Student: The target is the putative DNA-binding transcriptional regulator AlpA from Pseudomonadota, with this sequence: MQPNAIPITGFLRQAQLLGNPKAEPPIAGILPIGASTLWRWIADKKFPKPLKLSQRVTAWKCEDIRAWMDAQEAAE

The starting design is an 83-residue minibinder: QSNESAEERERRMELALQELEASREEAEDEGKDSLSVKDAIDAGEGIVSPEVMRRIRRLLRGLSANYRISYEEAKAIIERAFQ

In silico complex, binder last:
């Protein structure tokens, strides 16, 4: 269990959310899913959409990720 | 149900574009091999290696299935994302 998985404020890139299990050493992500699952959840409106900080920078607000996690726990 | 409006179809196509852009950004940040703008353009003209064509077809199949869009729509999205 990561004690500092999500900062209070700021933004997270996809690589930070998903990690990189193929890295040496492997990099753990905040979420235990792959990219295809992440985007399927977004398409199904089950995960927050990212923001475009610029044309080449896609990111999620930390607050949105935290709110999503809280909602999963509350839904039981 | 699938009472699909033009707005909902546009939403799905926009999400497909966002996924491709995020994937490209991640690959560029890591310095990994990825499809380039030239590869996408060349594939549309039929002048890429079989390996590149196979990677593009795999991408097209995934986009079409995940977002319920046609292959032509997926091709247009790829061209936009890598332009």
């Amino acid at each position: 269990m990561q004690p500092n998985a999500i900062p209070i404020t700021g933004f997270l890139r996809q690589a930070q959310l998903l990690g990189n299990p193929k890295a040496e050493p492997p990099i753990a992500g905040i979420l235990p899913i792959g990219a295809s699952t992440l985007w399927r959840w977004i398409a199904d409106k089950k995960f927050p959409k990212p923001l475009k900080l610029s044309q080449r920078v896609t990111a999620w607000k930390c607050e949105d990720i935290r709110a999503w996690m809280d909602a999963q726990e509350a839904a039981e | 149900q699938s009472n699909e409006s033009a707005e909902e179809r546009e939403r799905r196509m926009e999400l497909a574009l966002q996924e491709l852009e995020a994937s490209r950004e991640e690959a560029e940040d890591e310095g990994k091999d990825s499809l380039s703008v030239k590869d996408a353009i060349d594939a549309g003209e039929g002048i890429v290696s079989p390996e590149v064509m196979r990677r593009i077809r795999r991408l097209l199949r995934g986009l079409s299935a995940n977002y319920r869009i046609s292959y032509e729509e997926a091709k247009a999205i790829i061209e936009r994302a890598f332009q």

Where do they meet?

Tutor: The binder's first helix lies across the target's helical residues Trp39, Ile42 and Ala43, the strand residues Val57 and Thr58, and the region around Gln14. The site is rich in positive charge, from the target's Arg13, Lys45, Lys49, Lys52 and Arg56. Every structure here, like every gain, loss or neutral effect, is a computational estimate rather than a measurement.

Student: Suppose I say that Arg24Glu/Glu30Tyr in the binder would impair recognition of the target. True?

Tutor: True, predicted recognition is severely impaired. Originally, binder Arg24 sits near the target's Arg56, and binder Glu30 grazes the target's Asn20. Reversing the charge beside an arginine sounds attractive, but the mutant has no reliable placement on the target, so its contacts offer no explanation.

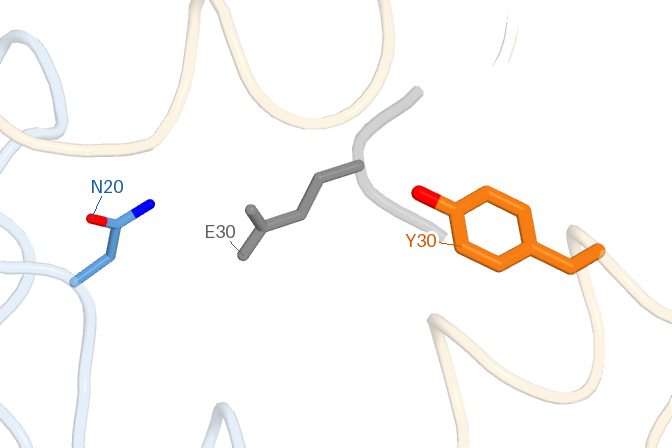
Glu30Tyr near target Asn20, overlaid on the earlier pose, with the old side chain gray, the new one orange and the target blue. Only one of the repeated predictions is pictured each time, with dashes for its possible hydrogen bonds; some don't hold up in repeat predictions, and the text doesn't count them.

Student: Is Glu19Ser/Glu25Thr likely to be harmful to binding?

Tutor: Yes, it is predicted to be harmful. Binder Glu19 rests against the target's Trp39. Binder Glu25 forms a salt bridge with the target's Arg13 and hydrogen bonds to its backbone at Val57 and Thr58. A shorter, neutral threonine may not sustain that network, though the new arrangement is uncertain and either substitution could be responsible.

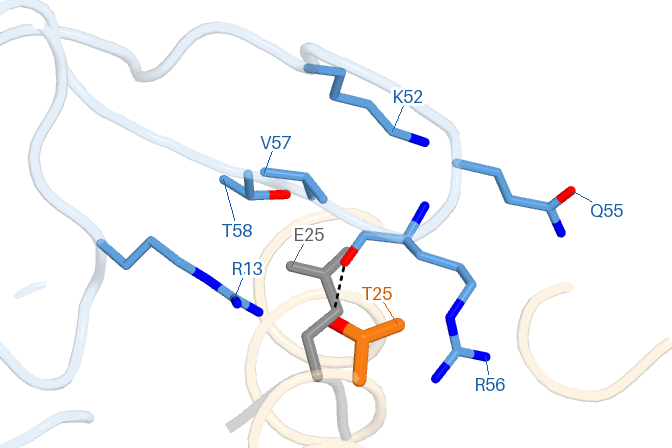
Glu25Thr with target Arg13, Arg56, Val57 and Thr58.

Student: How does Gln18Tyr/Lys32Tyr alter the interaction?

Tutor: It leaves the predicted interaction essentially unaltered, so the starting design stays. Binder Gln18 touches the target's Trp39, while tyrosine also reaches its Lys49, Pro50 and Lys52. Binder Glu14 gains a salt bridge to that Lys49. Position 32, in a binder loop, makes no lasting contact either way. A broader contact surface need not mean a better design.

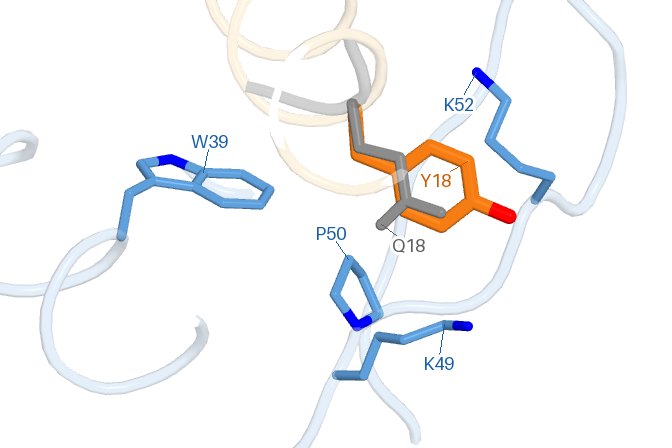
Gln18Tyr with target Trp39, Lys49, Pro50 and Lys52.

Student: Is the Glu19Asp/Glu30Ile mutant a stronger binder?

Tutor: No, it is predicted to be much weaker. It shortens the side chain lying on the target's Trp39 and puts a hydrophobic group near the target's polar Asn20. Either might be costly, but without a dependable bound structure the cause stays open.

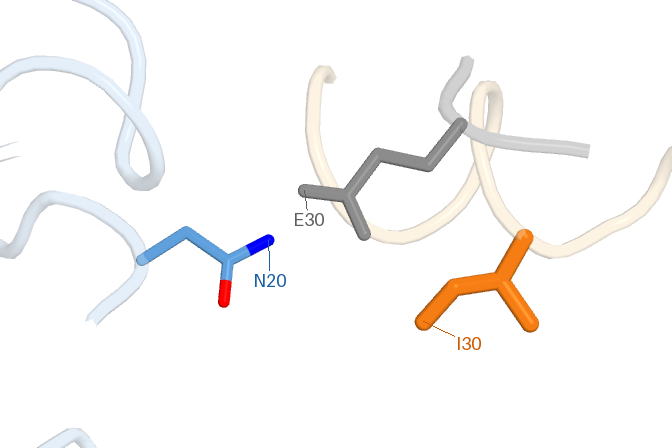
Glu30Ile near target Asn20, overlaid on the earlier pose.

Student: Arg24Lys/Asn66Ser would impair recognition. True?

Tutor: True, computed recognition falls sharply. Lysine retains the positive charge near the target's Arg56, and binder Asn66 is a loop residue with no persistent target contact. The mutant cannot be placed with confidence, and the old contacts do not explain so large a loss.

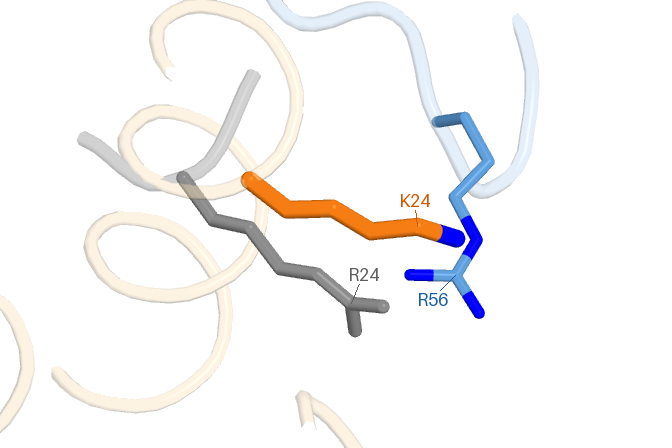
Arg24Lys near target Arg56, overlaid on the earlier pose.

Student: Is Glu25Gln alone likely to be harmful?

Tutor: Yes, it is expected to be very harmful. Glutamine is about the size of glutamate but lacks the charge for a salt bridge with the target's Arg13. No clear binding mode emerges, which suggests that the starting design depends on this carboxylate.

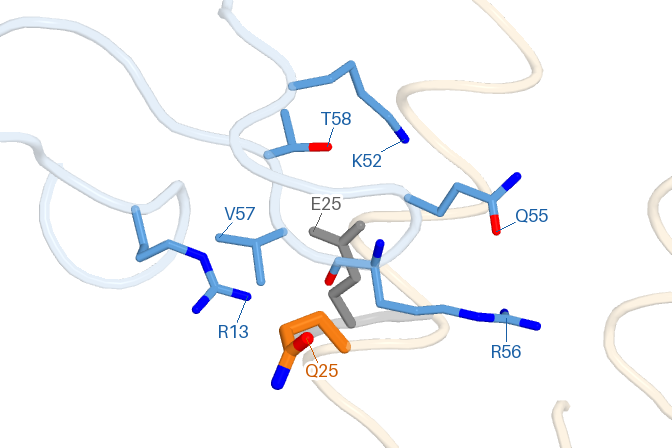
Glu25Gln with target Arg13, Val57 and Thr58, overlaid on the earlier pose.

Student: State how Glu25Arg alters the interaction.

Tutor: The modelled interaction is greatly diminished. A long, positive side chain replaces the acid between the target's Arg13 and Arg56. Repulsion and lost hydrogen bonds are plausible causes, although the mutant's position is too uncertain to show them.

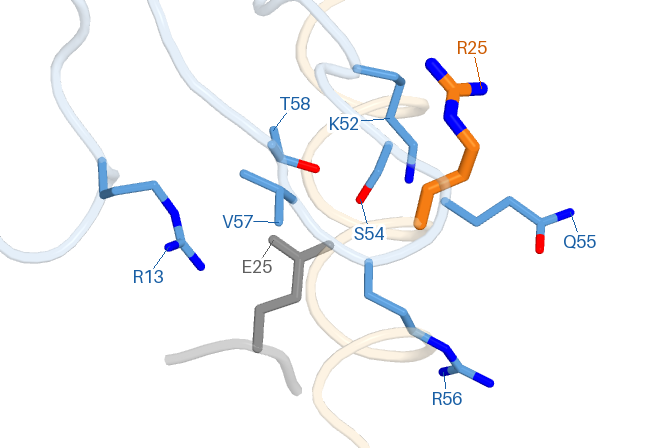
Glu25Arg with target Arg13, Arg56 and Thr58, overlaid on the earlier pose.

Student: Is Glu25Asp/Glu26Asp a stronger binder?

Tutor: No, the prediction is weaker binding. Both charges remain, but each side chain loses a methylene. Binder Glu25 originally reaches the target's Arg13 and Thr58, and binder Glu26 hydrogen bonds to its Gln14. The aspartates may fall short, though their contacts cannot be assigned reliably.

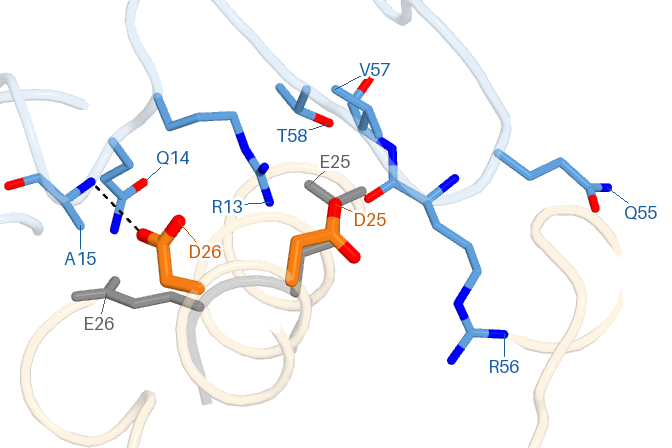
Glu25Asp/Glu26Asp with target Arg13, Gln14, Ala15 and Thr58.

Student: Glu19Phe/Glu25Ile would impair recognition. Is that true?

Tutor: True, and the predicted loss is large. Phenylalanine could in principle stack on the target's Trp39, but isoleucine cannot reproduce the polar contacts of binder Glu25. The mutant finds no convincing placement, and the starting sequence remains the best design so far.

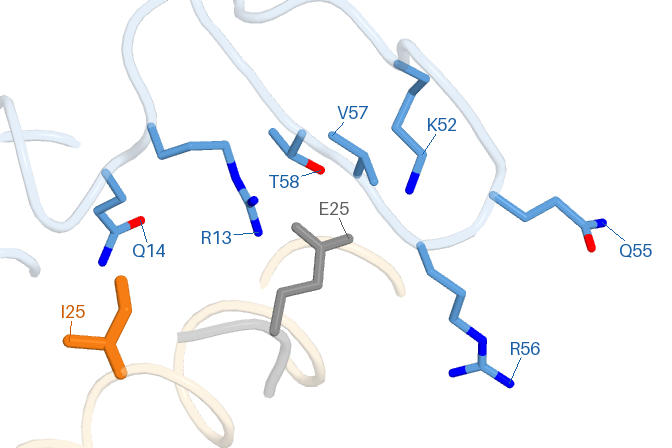
Glu25Ile with target Arg13, Val57 and Thr58, overlaid on the earlier pose.

Student: Is Glu19Arg/Glu25Gln likely to be harmful?

Tutor: No, it is predicted to be highly beneficial, and it becomes the best design so far. Binder Arg19 still lies against the target's Trp39, while Gln25 keeps only a hydrogen bond to the target's Arg56 backbone. Binder Ile47 now also meets Trp39, and binder Ala22 meets the target's Gln14, although binder Glu21 loses its salt bridge to the target's Lys52.

Since Glu25Gln alone fares so badly, Arg19 makes the difference in this background. Arginine can lie flat on an indole ring, which may support an arrangement that no longer needs Glu25. Whether Gln25 helps or is merely tolerated is unknown.

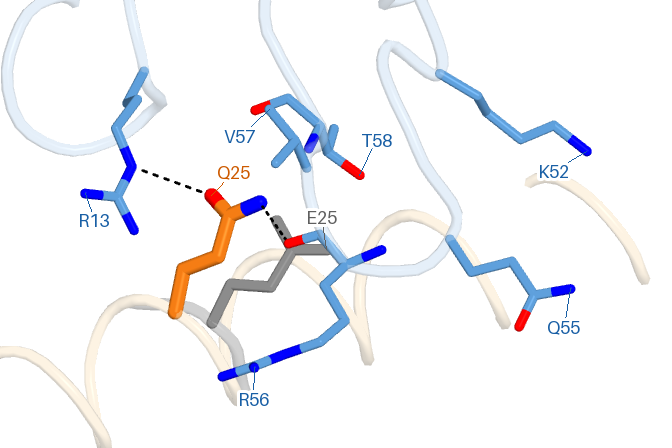
Glu25Gln with target Arg13, Lys52, Arg56 and Thr58.

Student: Building on that design, how does Ile47Val alter the interaction?

Tutor: The computed interaction is greatly diminished. Ile47 reaches from a binder loop to the target's Trp39, whereas valine, one carbon smaller, maintains no contact. That extra hydrophobic reach appears to matter a great deal.

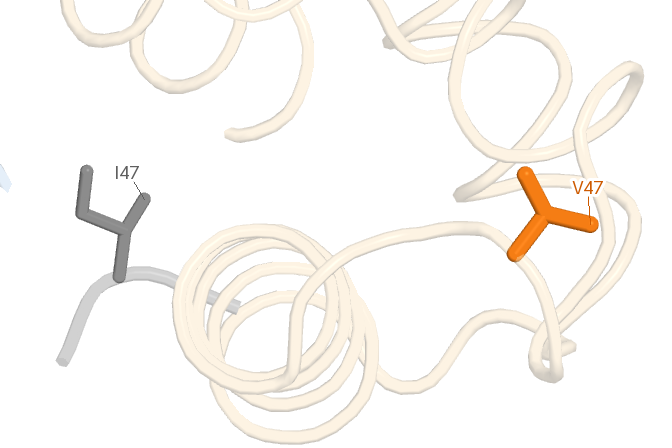
Ile47Val, with the old binder overlaid on the new pose and no target residue near enough to draw.

Student: Is Gln18Trp/Glu30Trp a stronger binder?

Tutor: No, it is predicted to be weaker. Binder Trp18 extends beyond the target's Trp39 to Pro50, Leu51, Lys52 and Thr58. Binder Trp30 lies on the target's Asn20 and Ile27, where glutamate only brushed its Lys22. New hydrogen bonds appear too, but binder Leu15 loses the target's Ile42, and binder Ala22 loses its Gln14. The bulky rings may gain contacts at the expense of the existing fit.

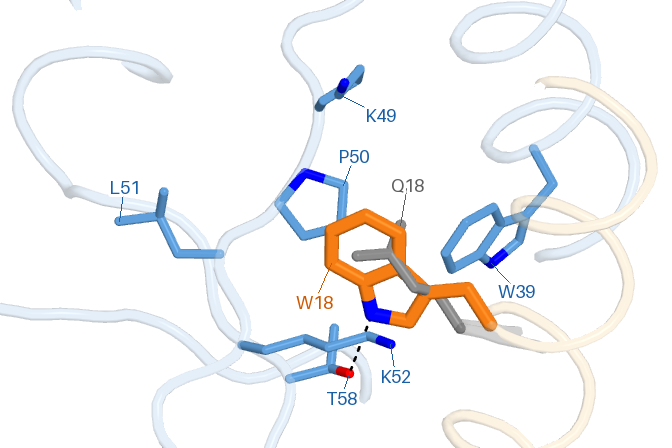
Gln18Trp with target Trp39, Pro50, Leu51, Lys52 and Thr58.

Student: Glu14Met/Glu28Gln would impair recognition. True?

Tutor: True, modelled recognition is badly impaired. Binder Glu14 forms a salt bridge with the target's Lys49, and Glu28 skims the target's Arg56, but neither replacement holds a contact. The binder shifts, breaking the links from its Glu26 and Asp29 to the target's Gln14 and Arg13. Removing acids probably suits this basic surface poorly, though the individual effects cannot be separated.

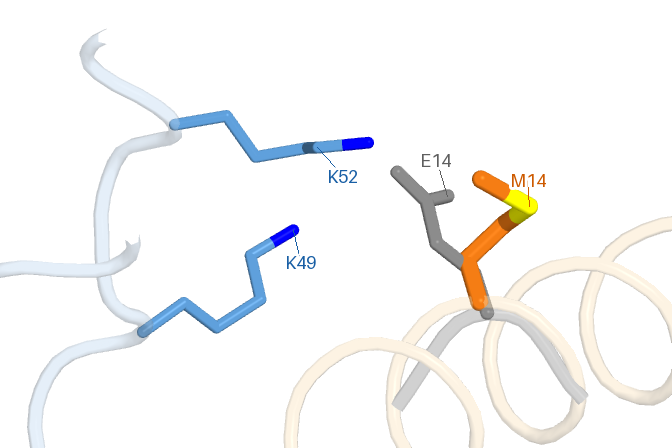
Glu14Met with target Lys49 and Lys52.

Student: Is Arg11Ile likely to harm binding?

Tutor: Yes, the expected harm is large. Despite the target's nearby Lys45, binder Arg11 hydrogen bonds to the target backbone at Ile42 and Ala43. Isoleucine cannot do so and only grazes the target's Lys49. Those bonds seem to anchor the helix, and a new salt bridge from binder Glu72 to target Arg56 does not compensate.

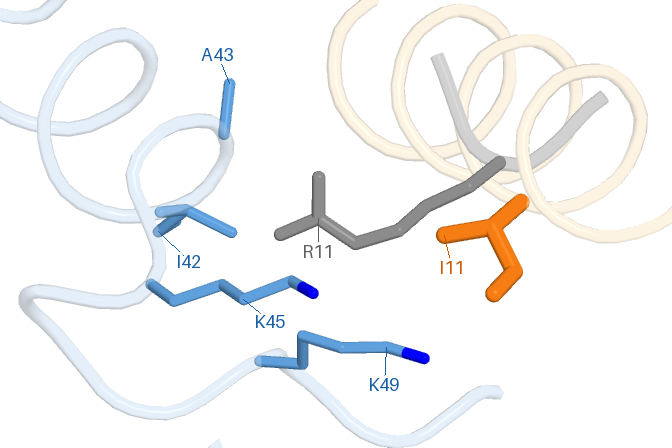
Arg11Ile with target Ile42, Ala43, Lys45 and Lys49.

Student: State how Ala22Asn/Gly46Glu alters the interaction.

Tutor: The predicted interaction is about the same, and neither substitution is kept. Binder Asn22 adds a hydrogen bond to the target's Gln14, which alanine already touches. In the binder's loop, Glu46 contacts the target's Ser36 and pairs with its Arg40, which glycine hardly reaches. The cost of taking polar groups out of water may cancel these gains.

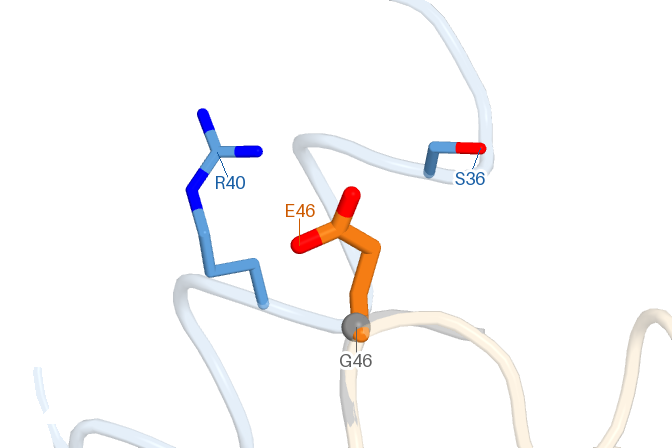
Gly46Glu with target Ser36 and Arg40.

Student: Is the Gln18Met mutant a stronger binder?

Tutor: Yes, it is predicted to be stronger, and it becomes the best design so far. Methionine keeps the contact with the target's Trp39 and adds its Lys49, Pro50 and Lys52, while binder Glu21 regains its salt bridge to that Lys52. A flexible, nonpolar chain probably fits well among the rings and lysine stems. Tyrosine and tryptophan reach this patch without an overall gain, but each comes with a second substitution, so the comparison is imperfect.

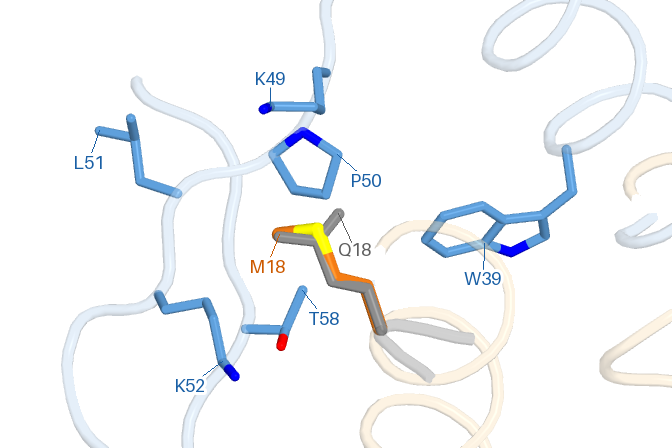
Gln18Met with target Trp39, Lys49, Pro50 and Lys52.

Student: Glu21Asp/Glu26Asn would impair recognition. True?

Tutor: Not true; predicted recognition improves, and both substitutions are carried forward. Binder Asp21 gives up the salt bridge to the target's Lys52, keeps a hydrogen bond to its Thr58, and adds a bond to the Thr58 backbone and contact with target Arg56. Binder Asn26 loses the hydrogen bond to the target's Gln14. Elsewhere, binder Glu30 settles against target Asn20, and binder Glu28 loses a salt bridge to target Arg56. The new backbone bond may be the benefit, but neither substitution is seen alone.

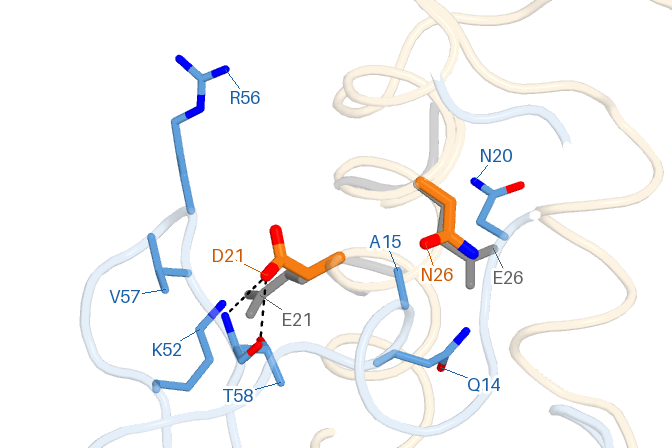
Glu21Asp/Glu26Asn with target Gln14, Asn20, Lys52, Arg56 and Thr58.

Student: Is Arg11Gln/Asp21Ala likely to be harmful?

Tutor: Yes, it is predicted to be very harmful. Binder Arg11 grips the target backbone at Ile42 and Ala43, and binder Asp21 does so at Thr58. Glutamine has less reach, and alanine's side chain cannot hydrogen bond. Weakening both anchors could explain why no dependable complex emerges.

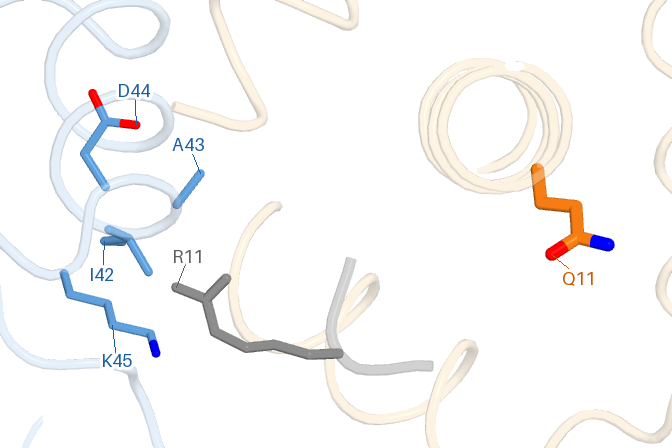
Arg11Gln with target Ile42, Ala43, Asp44 and Lys45, overlaid on the earlier pose.

Student: How does Leu15Met alter the interaction?

Tutor: The computed interaction is diminished. Both side chains touch the target's Ile42 and Ala43, but methionine trades its Lys49 for Trp39. Binder Arg11 also loses its backbone bond to target Ile42 and its contact with target Lys45. Leucine's branched shape may help keep that neighboring anchor seated.

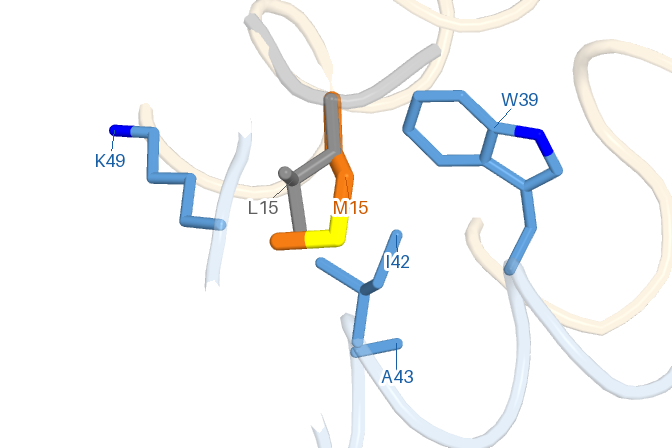
Leu15Met with target Trp39, Ile42, Ala43 and Lys49.

Student: Which design is best overall?

Tutor: The one carrying Gln18Met/Glu19Arg/Glu21Asp/Glu25Gln/Glu26Asn. It is predicted to bind far better than the start, with a confidently modelled interface. Its sequence is: QSNESAEERERRMELALMRLDASRQNAEDEGKDSLSVKDAIDAGEGIVSPEVMRRIRRLLRGLSANYRISYEEAKAIIERAFQ

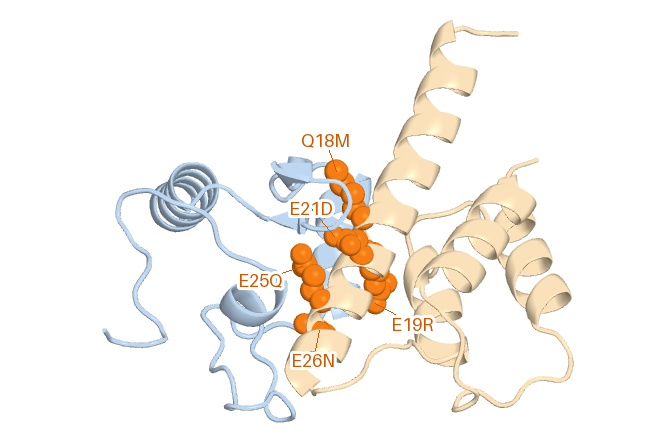
The final complex, with the target pale blue, the binder pale orange and the side chains that differ from the start as orange spheres.

Student: So what does this target want from a binder?

Tutor: The predictions favor close packing around the target's Trp39, supplied by a flexible, nonpolar Met18, a long Arg19 and the loop's Ile47. Beside them, a branched binder Leu15 covers the target's Ile42 and Ala43.

They also favor side chains that hydrogen bond to the target's backbone: binder Arg11 to Ile42 and Ala43, binder Asp21 to Thr58, and binder Arg24 and Gln25 to Arg56. Acids at binder positions 14 and 29 pair with the target's Lys49 and Arg13.

They argue against shortening the binder's Ile47, swapping Leu15 for methionine, putting tryptophans at both 18 and 30, or neutralizing Glu14 and Glu28 together. Binder Arg11 and Arg24 are best kept despite the like charges nearby, and replacing Glu25 is favored only alongside Arg19. Added contacts are no guarantee of better predicted binding, so judge each substitution by what happens across the whole interface.